Interviewer: The site on this Streptomyces finlayi membrane protein poses a mixed chemical problem: a binder must cover greasy helix and loop side chains while satisfying exposed backbone and a few charges. Our binder is a nanobody, and both chains are numbered sequentially, without antibody conventions.

The target is: MPVVLTVFITALQAALWGYARNLAQSAAREGVTAGRMYGAGPGAGAAQARSVLKRRAGTNLTGHAVSTAGSSPNLIRITVTGRAQSLVPGIPDWPVTAQASGEVERWTVPQ

The starting nanobody is: QVQLQESGGGLVQAGGSLRLSCAASGSGSLPLLMGWYRQAPGKEREQVAGISILGATKYADSVKGRFTISRDNDTVYLQMNSLKPEDTAVYYCAAVALLLTPSLELQQYWGQGTQVTVSS

This is the structural model for those sequences.
């Protein structure tokens, strides 16, 4: 029975990790969408990602942070990190990292 | 669907105590994580404390030693001692629950919030 219980708890923990990672990925993607708009930039992207995390992060993704490292004038890259809470006392929280990138949109006004 | 009902908020003098409770209701769900968040005016919402279905606890550094989270099945409690004016905020109960449906989905739920005010 201890083996079966261990497998079951591990599966639940993996599901919680996956749920937290999906949230982080969603925030990174929304950050890229915002940051790639003409005139917006990586800072606006990070702000949108943080807004998503404030609205939707709960006990499932903690200690979250947003980074724009790897961005350039033509590329928006948003990395979201955090931790998925451990179900088991004495076991540390599980790290979560998600990243998205996209090229900066260019709008040409006909002259 | 999971519904969270908070109670126990109110006005208290600095150094006093309050006990918050939050009952999770709704058929067909298993709350794996439950906890408390708070948001003061003009500030970001922050985690205060969390507890897993197996009893793993987590606290914000600002409340360690003063607040104690506990759980009895689907009801979570937050004992708040040695309250300070900086603890004034709306306190939200939150949960991550496994829906016991054929799809076995995880979903996050929030309570409506309860006001805690600590006067000096």
């Amino acid at each position: 029975m201890p083996v079966v219980l261990t497998v079951f708890i591990t599966a639940l923990q993996a599901a919680l990790w996956g749920y937290a990672r999906n949230l982080a990925q969603s925030a990174a993607r929304e950050g890229v969408t915002a940051g790639r708009m003409y005139g917006a930039g990586p800072g606006a992207g990070a702000a949108q990602a943080r807004s998503v995390l404030k609205r939707r992060a709960g006990t499932n993704l903690t200690g979250h942070a947003v980074s724009t490292a790897g961005s350039s004038p033509n590329l928006i890259r948003i990395t979201v990190t955090g931790r998925a809470q451990s179900l088991v006392p004495g076991i540390p929280d599980w790290p979560v990292t998600a990243q998205a990138s996209g090229e900066v949109e260019r709008w040409t006004v006909p002259q | 669907q999971v519904q969270l009902q908070e109670s126990g908020g109110g006005l208290v003098q600095a150094g006093g105590s309050l006990r918050l409770s939050c009952a999770a209701s709704g058929s067909g769900s298993l709350p794996l994580l439950m906890g408390w968040y708070r948001q003061a005016p003009g500030k970001e919402r922050e985690q205060v404390a969390g507890i897993s279905i197996l009893g793993a606890t987590k606290y914000a550094d600002s409340v360690k030693g003063r607040f104690t989270i506990s759980r009895d099945n689907d009801t979570v409690y937050l004992q708040m001692n040695s309250l300070k004016p900086e603890d004034t905020a709306v306190y939200y109960c939150a949960a991550v629950a496994l829906l016991l449906t054929p799809s076995l989905e995880l979903q996050q739920y929030w309570g409506q919030g309860t006001q805690v005010t600590v006067s000096s």

How do they meet?

Designer: Every structure and binding change here is a computed prediction, not an observation. The nanobody's three binding loops, CDR1 to CDR3, cover the target's helical Ile9, Leu12, Ala15, Leu16 and Tyr19 and its loop around Leu87, while the framework meets target Gly58 and Thr59. Each design is compared with the reference, the best so far.

Interviewer: Do the nanobody substitutions p.Gly55Phe and p.Leu106Phe favour or disfavour binding?

Designer: They are predicted to do neither, so the reference stays. In CDR3, Phe106 covers target Ala15, Leu16 and Tyr19 as leucine does, suggesting room for either hydrophobic shape. In CDR2, Phe55 only grazes target Pro89. Extra packing elsewhere brings no net gain.

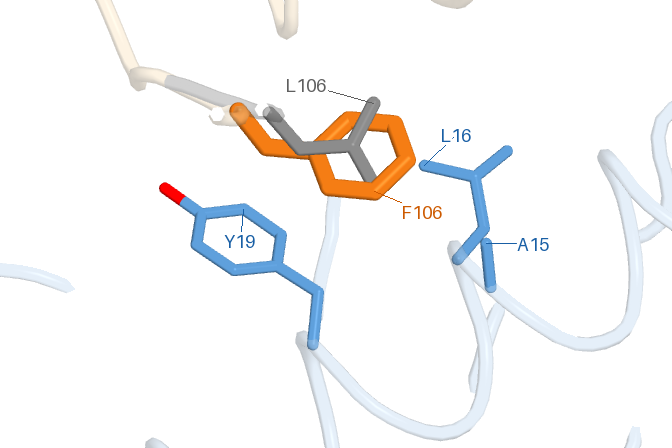
Here p.Leu106Phe is shown with the old side chain gray, the new one orange, and target Ala15, Leu16 and Tyr19 blue. Dashes in these pictures mark polar contacts in a single prediction; the discussion ignores those that don't recur across predictions.

Interviewer: With p.Leu32Asn and p.Leu54Tyr, would binding suffer?

Designer: Yes, severely in the model, which finds no reliable pose. In the reference, CDR1's Leu32 rests on target Leu12 and Leu16, and CDR2's Leu54 on target Ile9 and Leu87. An amide and a bulky phenol plausibly suit those oily surfaces less well, though either could be responsible.

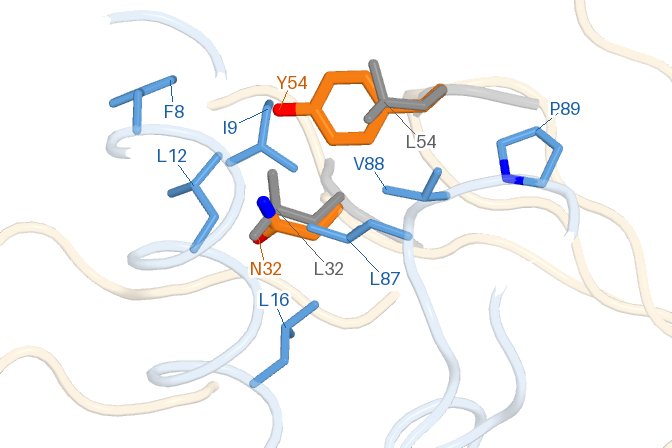
The p.Leu32Asn and p.Leu54Tyr variant is laid onto the earlier pose, near target Ile9, Leu12, Leu16 and Leu87.

Interviewer: What is your best estimate for p.Leu32Glu with p.Gly35Ala?

Designer: They weaken binding greatly, by this estimate, leaving no trustworthy pose. Glutamate would bring a charge against target Leu12 and Leu16, with nothing there to offset losing its water. Nanobody Gly35 only brushes target Thr59, but an added methyl could also matter.

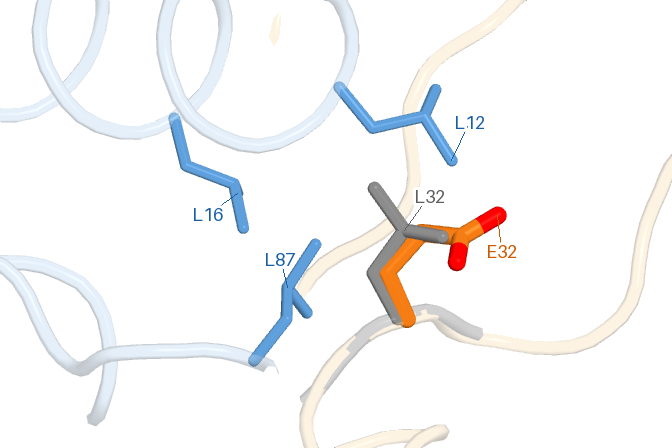
The p.Leu32Glu variant is laid onto the earlier pose, beside target Leu12, Leu16 and Leu87.

Interviewer: Say whether p.Ile53Leu with p.Leu54Gly raises binding.

Designer: It doesn't; predicted binding falls sharply, and the pose becomes uncertain. Nanobody Ile53 hardly reaches target Leu87, and leucine keeps its character. I suspect the glycine, which removes the side chain covering target Ile9 and Leu87 and loosens CDR2.

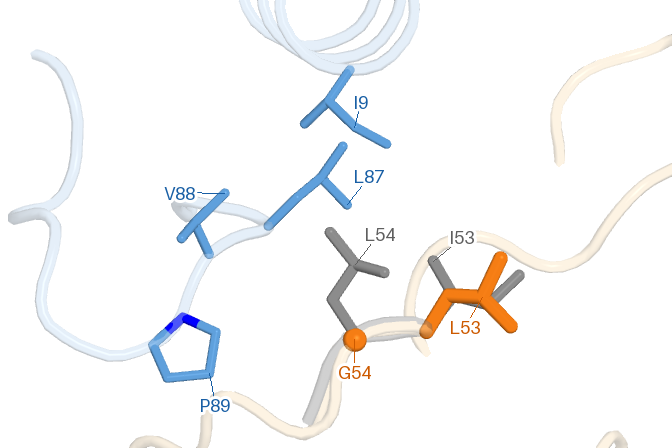
The p.Ile53Leu and p.Leu54Gly variant is laid onto the earlier pose, near target Ile9 and Leu87.

Interviewer: Are p.Ser29Phe and p.Gln108Asn tolerated without loss of affinity?

Designer: Yes, predicted affinity even improves, and this becomes the reference. In CDR3, Gln108 hydrogen-bonds through its backbone to target Tyr19 and also bonds to the backbone of target Arg56 and Gly58. The shorter Asn108 gives up Gly58 but adds packing and a side-chain hydrogen bond with Tyr19. That may explain the gain, although CDR1's Phe29, without lasting target contact, could help indirectly.

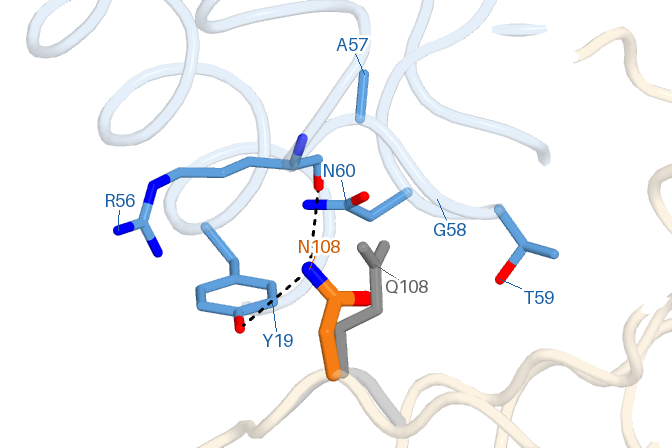
The p.Gln108Asn substitution is shown with target Tyr19, Arg56 and Gly58.

Interviewer: Do p.Leu32Phe and p.Asn108Asp favour or disfavour binding?

Designer: They strongly disfavour it in the prediction, with no dependable pose. Aspartate lacks the amide hydrogens that nanobody Asn108 can donate to the backbone of target Arg56. Phenylalanine stays hydrophobic but may fit poorly against target Leu12 and Leu16. I cannot separate the two.

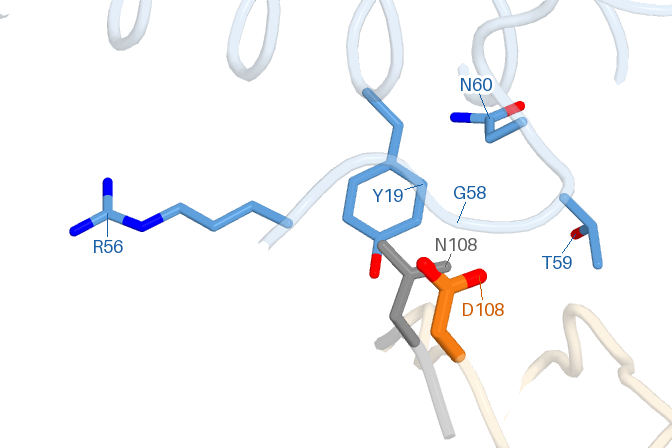
The p.Asn108Asp substitution is shown with target Tyr19, Arg56 and Asn60.

Interviewer: Would binding suffer with p.Ile53Leu and p.Leu100Phe?

Designer: No, it is expected to hold steady, and the reference is unchanged. Nanobody Leu53 skims target Leu12 as well as Leu87, while CDR3 position 100 makes no sustained contact with either side chain. This tolerance also points to p.Leu54Gly as the trouble in the earlier pairing.

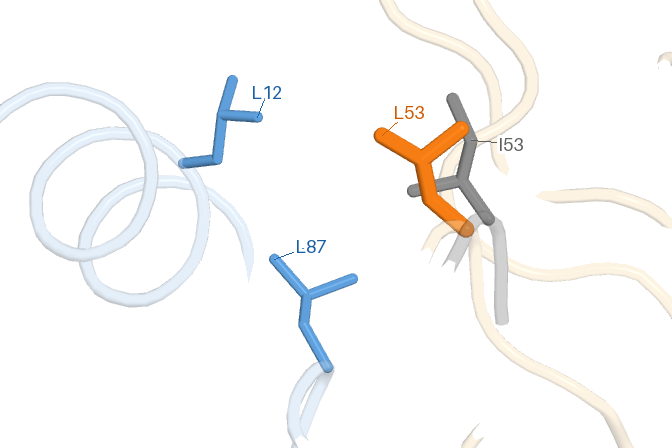
The p.Ile53Leu substitution is shown beside target Leu12 and Leu87.

Interviewer: Do p.Ala56Gly and p.Leu106Ile strengthen, weaken or preserve binding?

Designer: They weaken it, by this estimate. The methyl of CDR2's Ala56 nestles against target Val88 and Pro89, whereas glycine only skirts that loop. Nanobody Ile106 keeps target Ala15, Leu16 and Tyr19, so the missing methyl is the more visible loss, though isoleucine's branching may contribute.

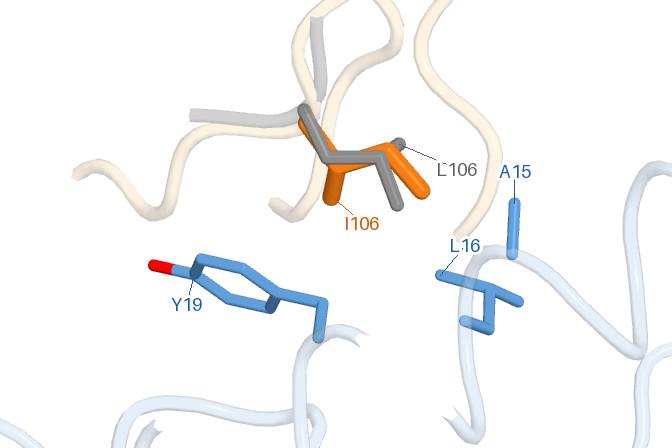
The p.Leu106Ile substitution is shown against target Ala15, Leu16 and Tyr19.

Interviewer: Does p.Ala56Asp with p.Leu98Ile raise binding?

Designer: It doesn't; it lowers modelled binding. Nanobody Asp56 still lies against target Val88 and Pro89, but its negative charge approaches target Asp93, probably causing repulsion. Nanobody Lys58 also loses a hydrogen bond to target Thr62. CDR3 position 98 remains in faint contact with target Leu12.

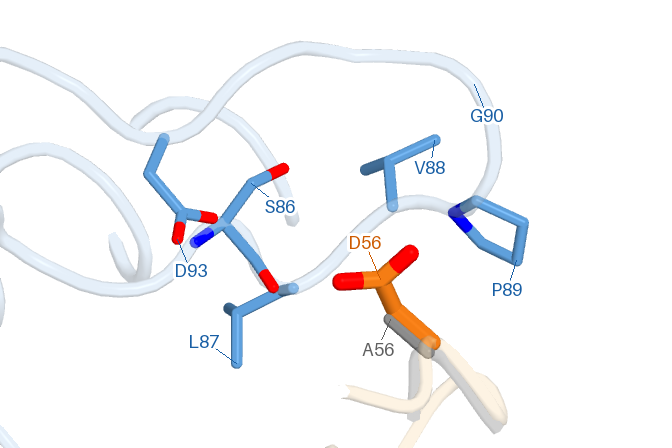
The p.Ala56Asp substitution is shown with target Val88, Pro89 and Asp93.

Interviewer: Are p.Leu54Asp and p.Ala56Val tolerated without loss of affinity?

Designer: No, much of the predicted affinity is lost, along with any convincing pose. Aspartate would put a carboxylate where leucine covers target Ile9 and Leu87, a costly place to bury charge. Valine might also crowd target Val88 and Pro89.

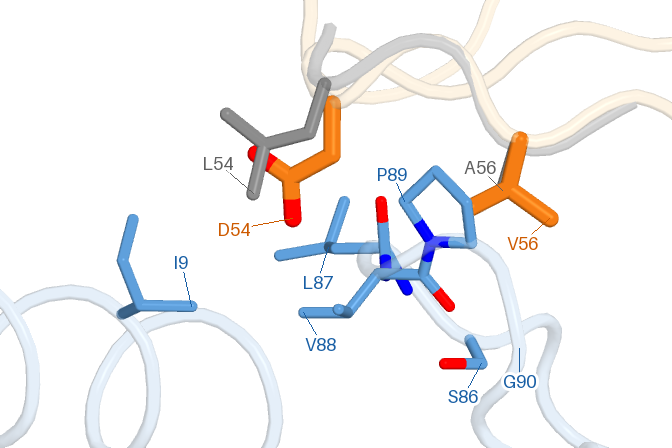
The p.Leu54Asp and p.Ala56Val variant is laid onto the earlier pose, near target Ile9, Leu87, Val88 and Pro89.

Interviewer: Comment on whether p.Leu54Trp with p.Leu98Glu favours binding.

Designer: It heavily disfavours modelled binding, and no pose is credible. Tryptophan is hydrophobic but may be too large for leucine's place by target Ile9 and Leu87. Glutamate meanwhile brings charge near target Leu12, so size alone cannot take the blame.

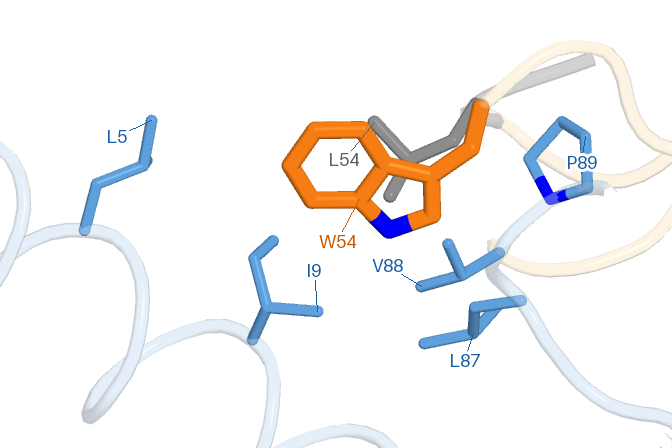
The p.Leu54Trp variant is laid onto the earlier pose, near target Ile9, Leu87 and Val88.

Interviewer: If p.Pro31Ala and p.Ser103His were made, would binding suffer?

Designer: No, predicted binding actually improves, giving a new reference. Neither CDR1 position 31 nor CDR3 position 103 touches the target consistently, before or after, so contacts do not explain it. Removing proline's constraint might help neighbouring Leu32 and Leu33 settle, but that is conjecture.

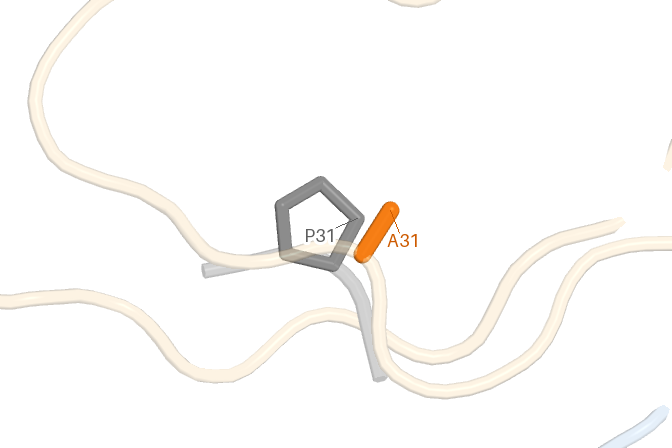
The p.Pro31Ala substitution is shown, with no target residue near enough to draw.

Interviewer: How do you estimate p.Ile53Pro with p.Val96Pro?

Designer: As weakening binding drastically, with no clear pose. Val96, at the base of CDR3, sits against target Tyr19, Thr59 and Asn60, while nanobody Ile53 lies between two residues that grip target Leu87. Proline restricts the backbone and removes its hydrogen-bond donor, so either substitution could distort a binding loop.

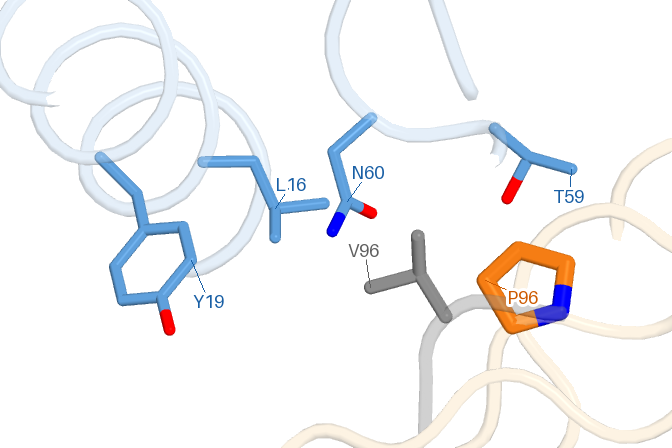
The p.Val96Pro substitution is shown with target Tyr19, Thr59 and Asn60.

Interviewer: Say whether p.Ser52Gly with p.Leu106Pro raises binding.

Designer: It doesn't; computed binding drops steeply. CDR2's Ser52 packs against target Leu87 and hydrogen-bonds to its backbone; glycine does neither, merely brushing target Gln85. Nanobody Pro106 keeps target Ala15 and Tyr19 but loses Leu16, which nanobody Val96 picks up. The nanobody's Ala56 also releases target Val88, and its Asn108 releases target Arg56, suggesting widespread loosening.

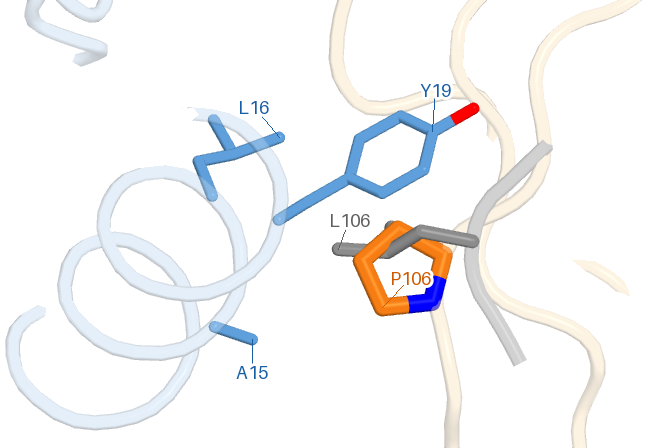
The p.Leu106Pro substitution is shown with target Ala15, Leu16 and Tyr19.

Interviewer: Are p.Ile53Leu and p.Thr101Gly tolerated without loss of affinity?

Designer: Yes, modelled affinity even rises, and both enter the reference. Nanobody position 53 still just grazes target Leu87, and CDR3 position 101 has no regular contact either way, so the contacts offer no explanation. Glycine may ease a turn, but neither substitution appears alone.

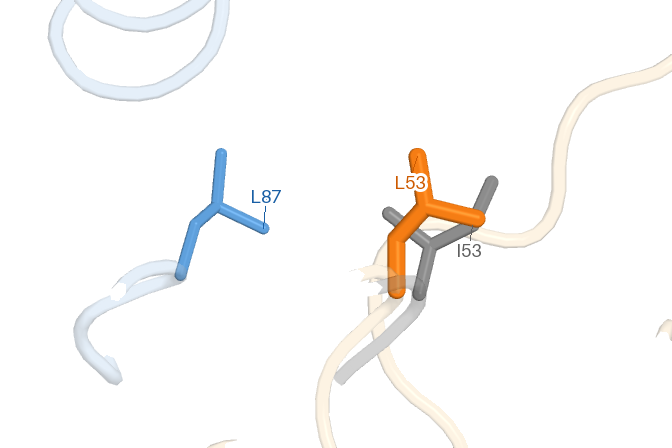
The p.Ile53Leu substitution is shown beside target Leu87.

Interviewer: Do p.Ser52Phe and p.Val96Ile favour or disfavour binding?

Designer: They are predicted to disfavour it greatly, with no settled pose. Phenylalanine replaces the small hydroxyl suited to target Leu87's backbone with a large ring that cannot make that bond. Isoleucine adds only one carbon, though space beside target Tyr19, Thr59 and Asn60 could be tight.

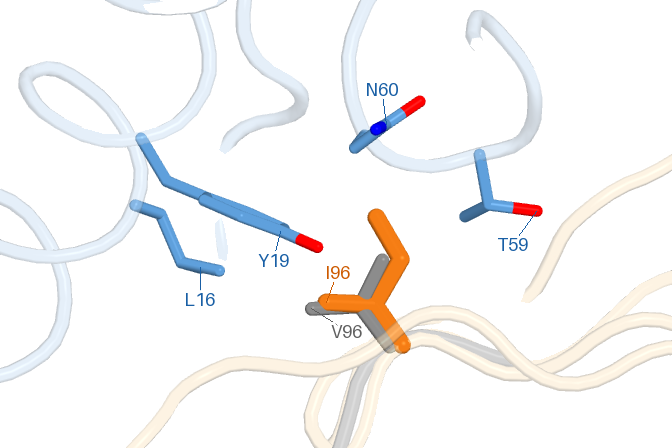
The p.Val96Ile variant is laid onto the earlier pose, near target Tyr19, Thr59 and Asn60.

Interviewer: Would binding suffer with p.Leu33Asn and p.Ser52Phe?

Designer: Yes, badly in the model, again without a reliable pose. CDR1's Leu33 spans target Leu16, Thr59 and Gln85, and a shorter, polar asparagine would probably fill that space poorly. Both designs carrying Phe52 lose their pose, which casts suspicion on it without clearing its partners.

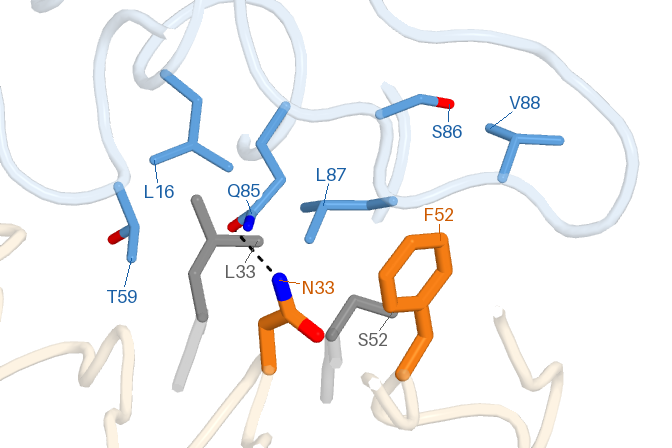
The p.Leu33Asn and p.Ser52Phe substitutions are shown with target Leu16, Thr59, Gln85 and Leu87.

Interviewer: Which design is best overall?

Designer: The one carrying p.Ser29Phe, p.Pro31Ala, p.Ile53Leu, p.Thr101Gly, p.Ser103His and p.Gln108Asn. It is predicted to bind far better than the start, with moderate confidence in its interface.

Its sequence is: QVQLQESGGGLVQAGGSLRLSCAASGSGFLALLMGWYRQAPGKEREQVAGISLLGATKYADSVKGRFTISRDNDTVYLQMNSLKPEDTAVYYCAAVALLLGPHLELQNYWGQGTQVTVSS

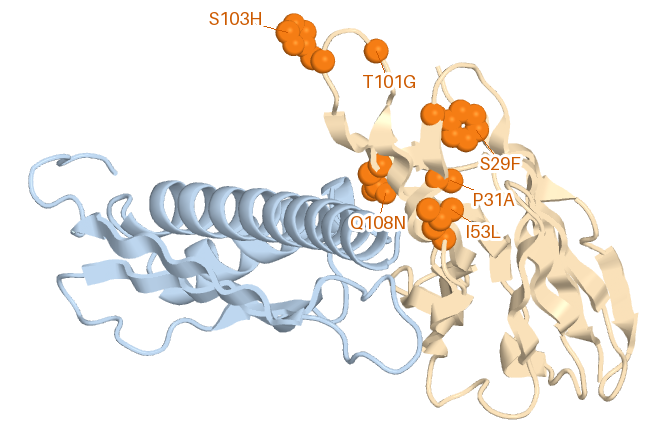
The final complex shows the target pale blue, the nanobody pale orange, and side chains differing from the start as orange spheres.

Interviewer: What does this target want from a binder?

Designer: The predictions favour medium-sized hydrophobic side chains on its oily patches: nanobody Leu32 and Leu33 on target Leu16, Leu54 on target Ile9, Leu87 and Val88, and Val96 by target Tyr19. Nanobody position 106 appears to accept leucine or phenylalanine over target Ala15, Leu16 and Tyr19. Beside the target's Leu87 to Pro89 loop, they favour the nanobody's small Ser52 and Ala56.

For polar contacts, they retain nanobody Tyr37 and Arg45 bonding to exposed target backbone, and nanobody Lys58 pairing with target Asp93. They favour a neutral amide at position 108, though Asn108 ends up with only its backbone bond to target Tyr19 and packing on target Asn60.

Because substitutions come in pairs, individual causes remain inferences. Still, the predictions argue against charge on the oily patches, acid near target Asp93, large rings at nanobody positions 32, 52 and 54, and glycine or proline replacing a contacting side chain. They favour preserving that core and varying the loop positions around it.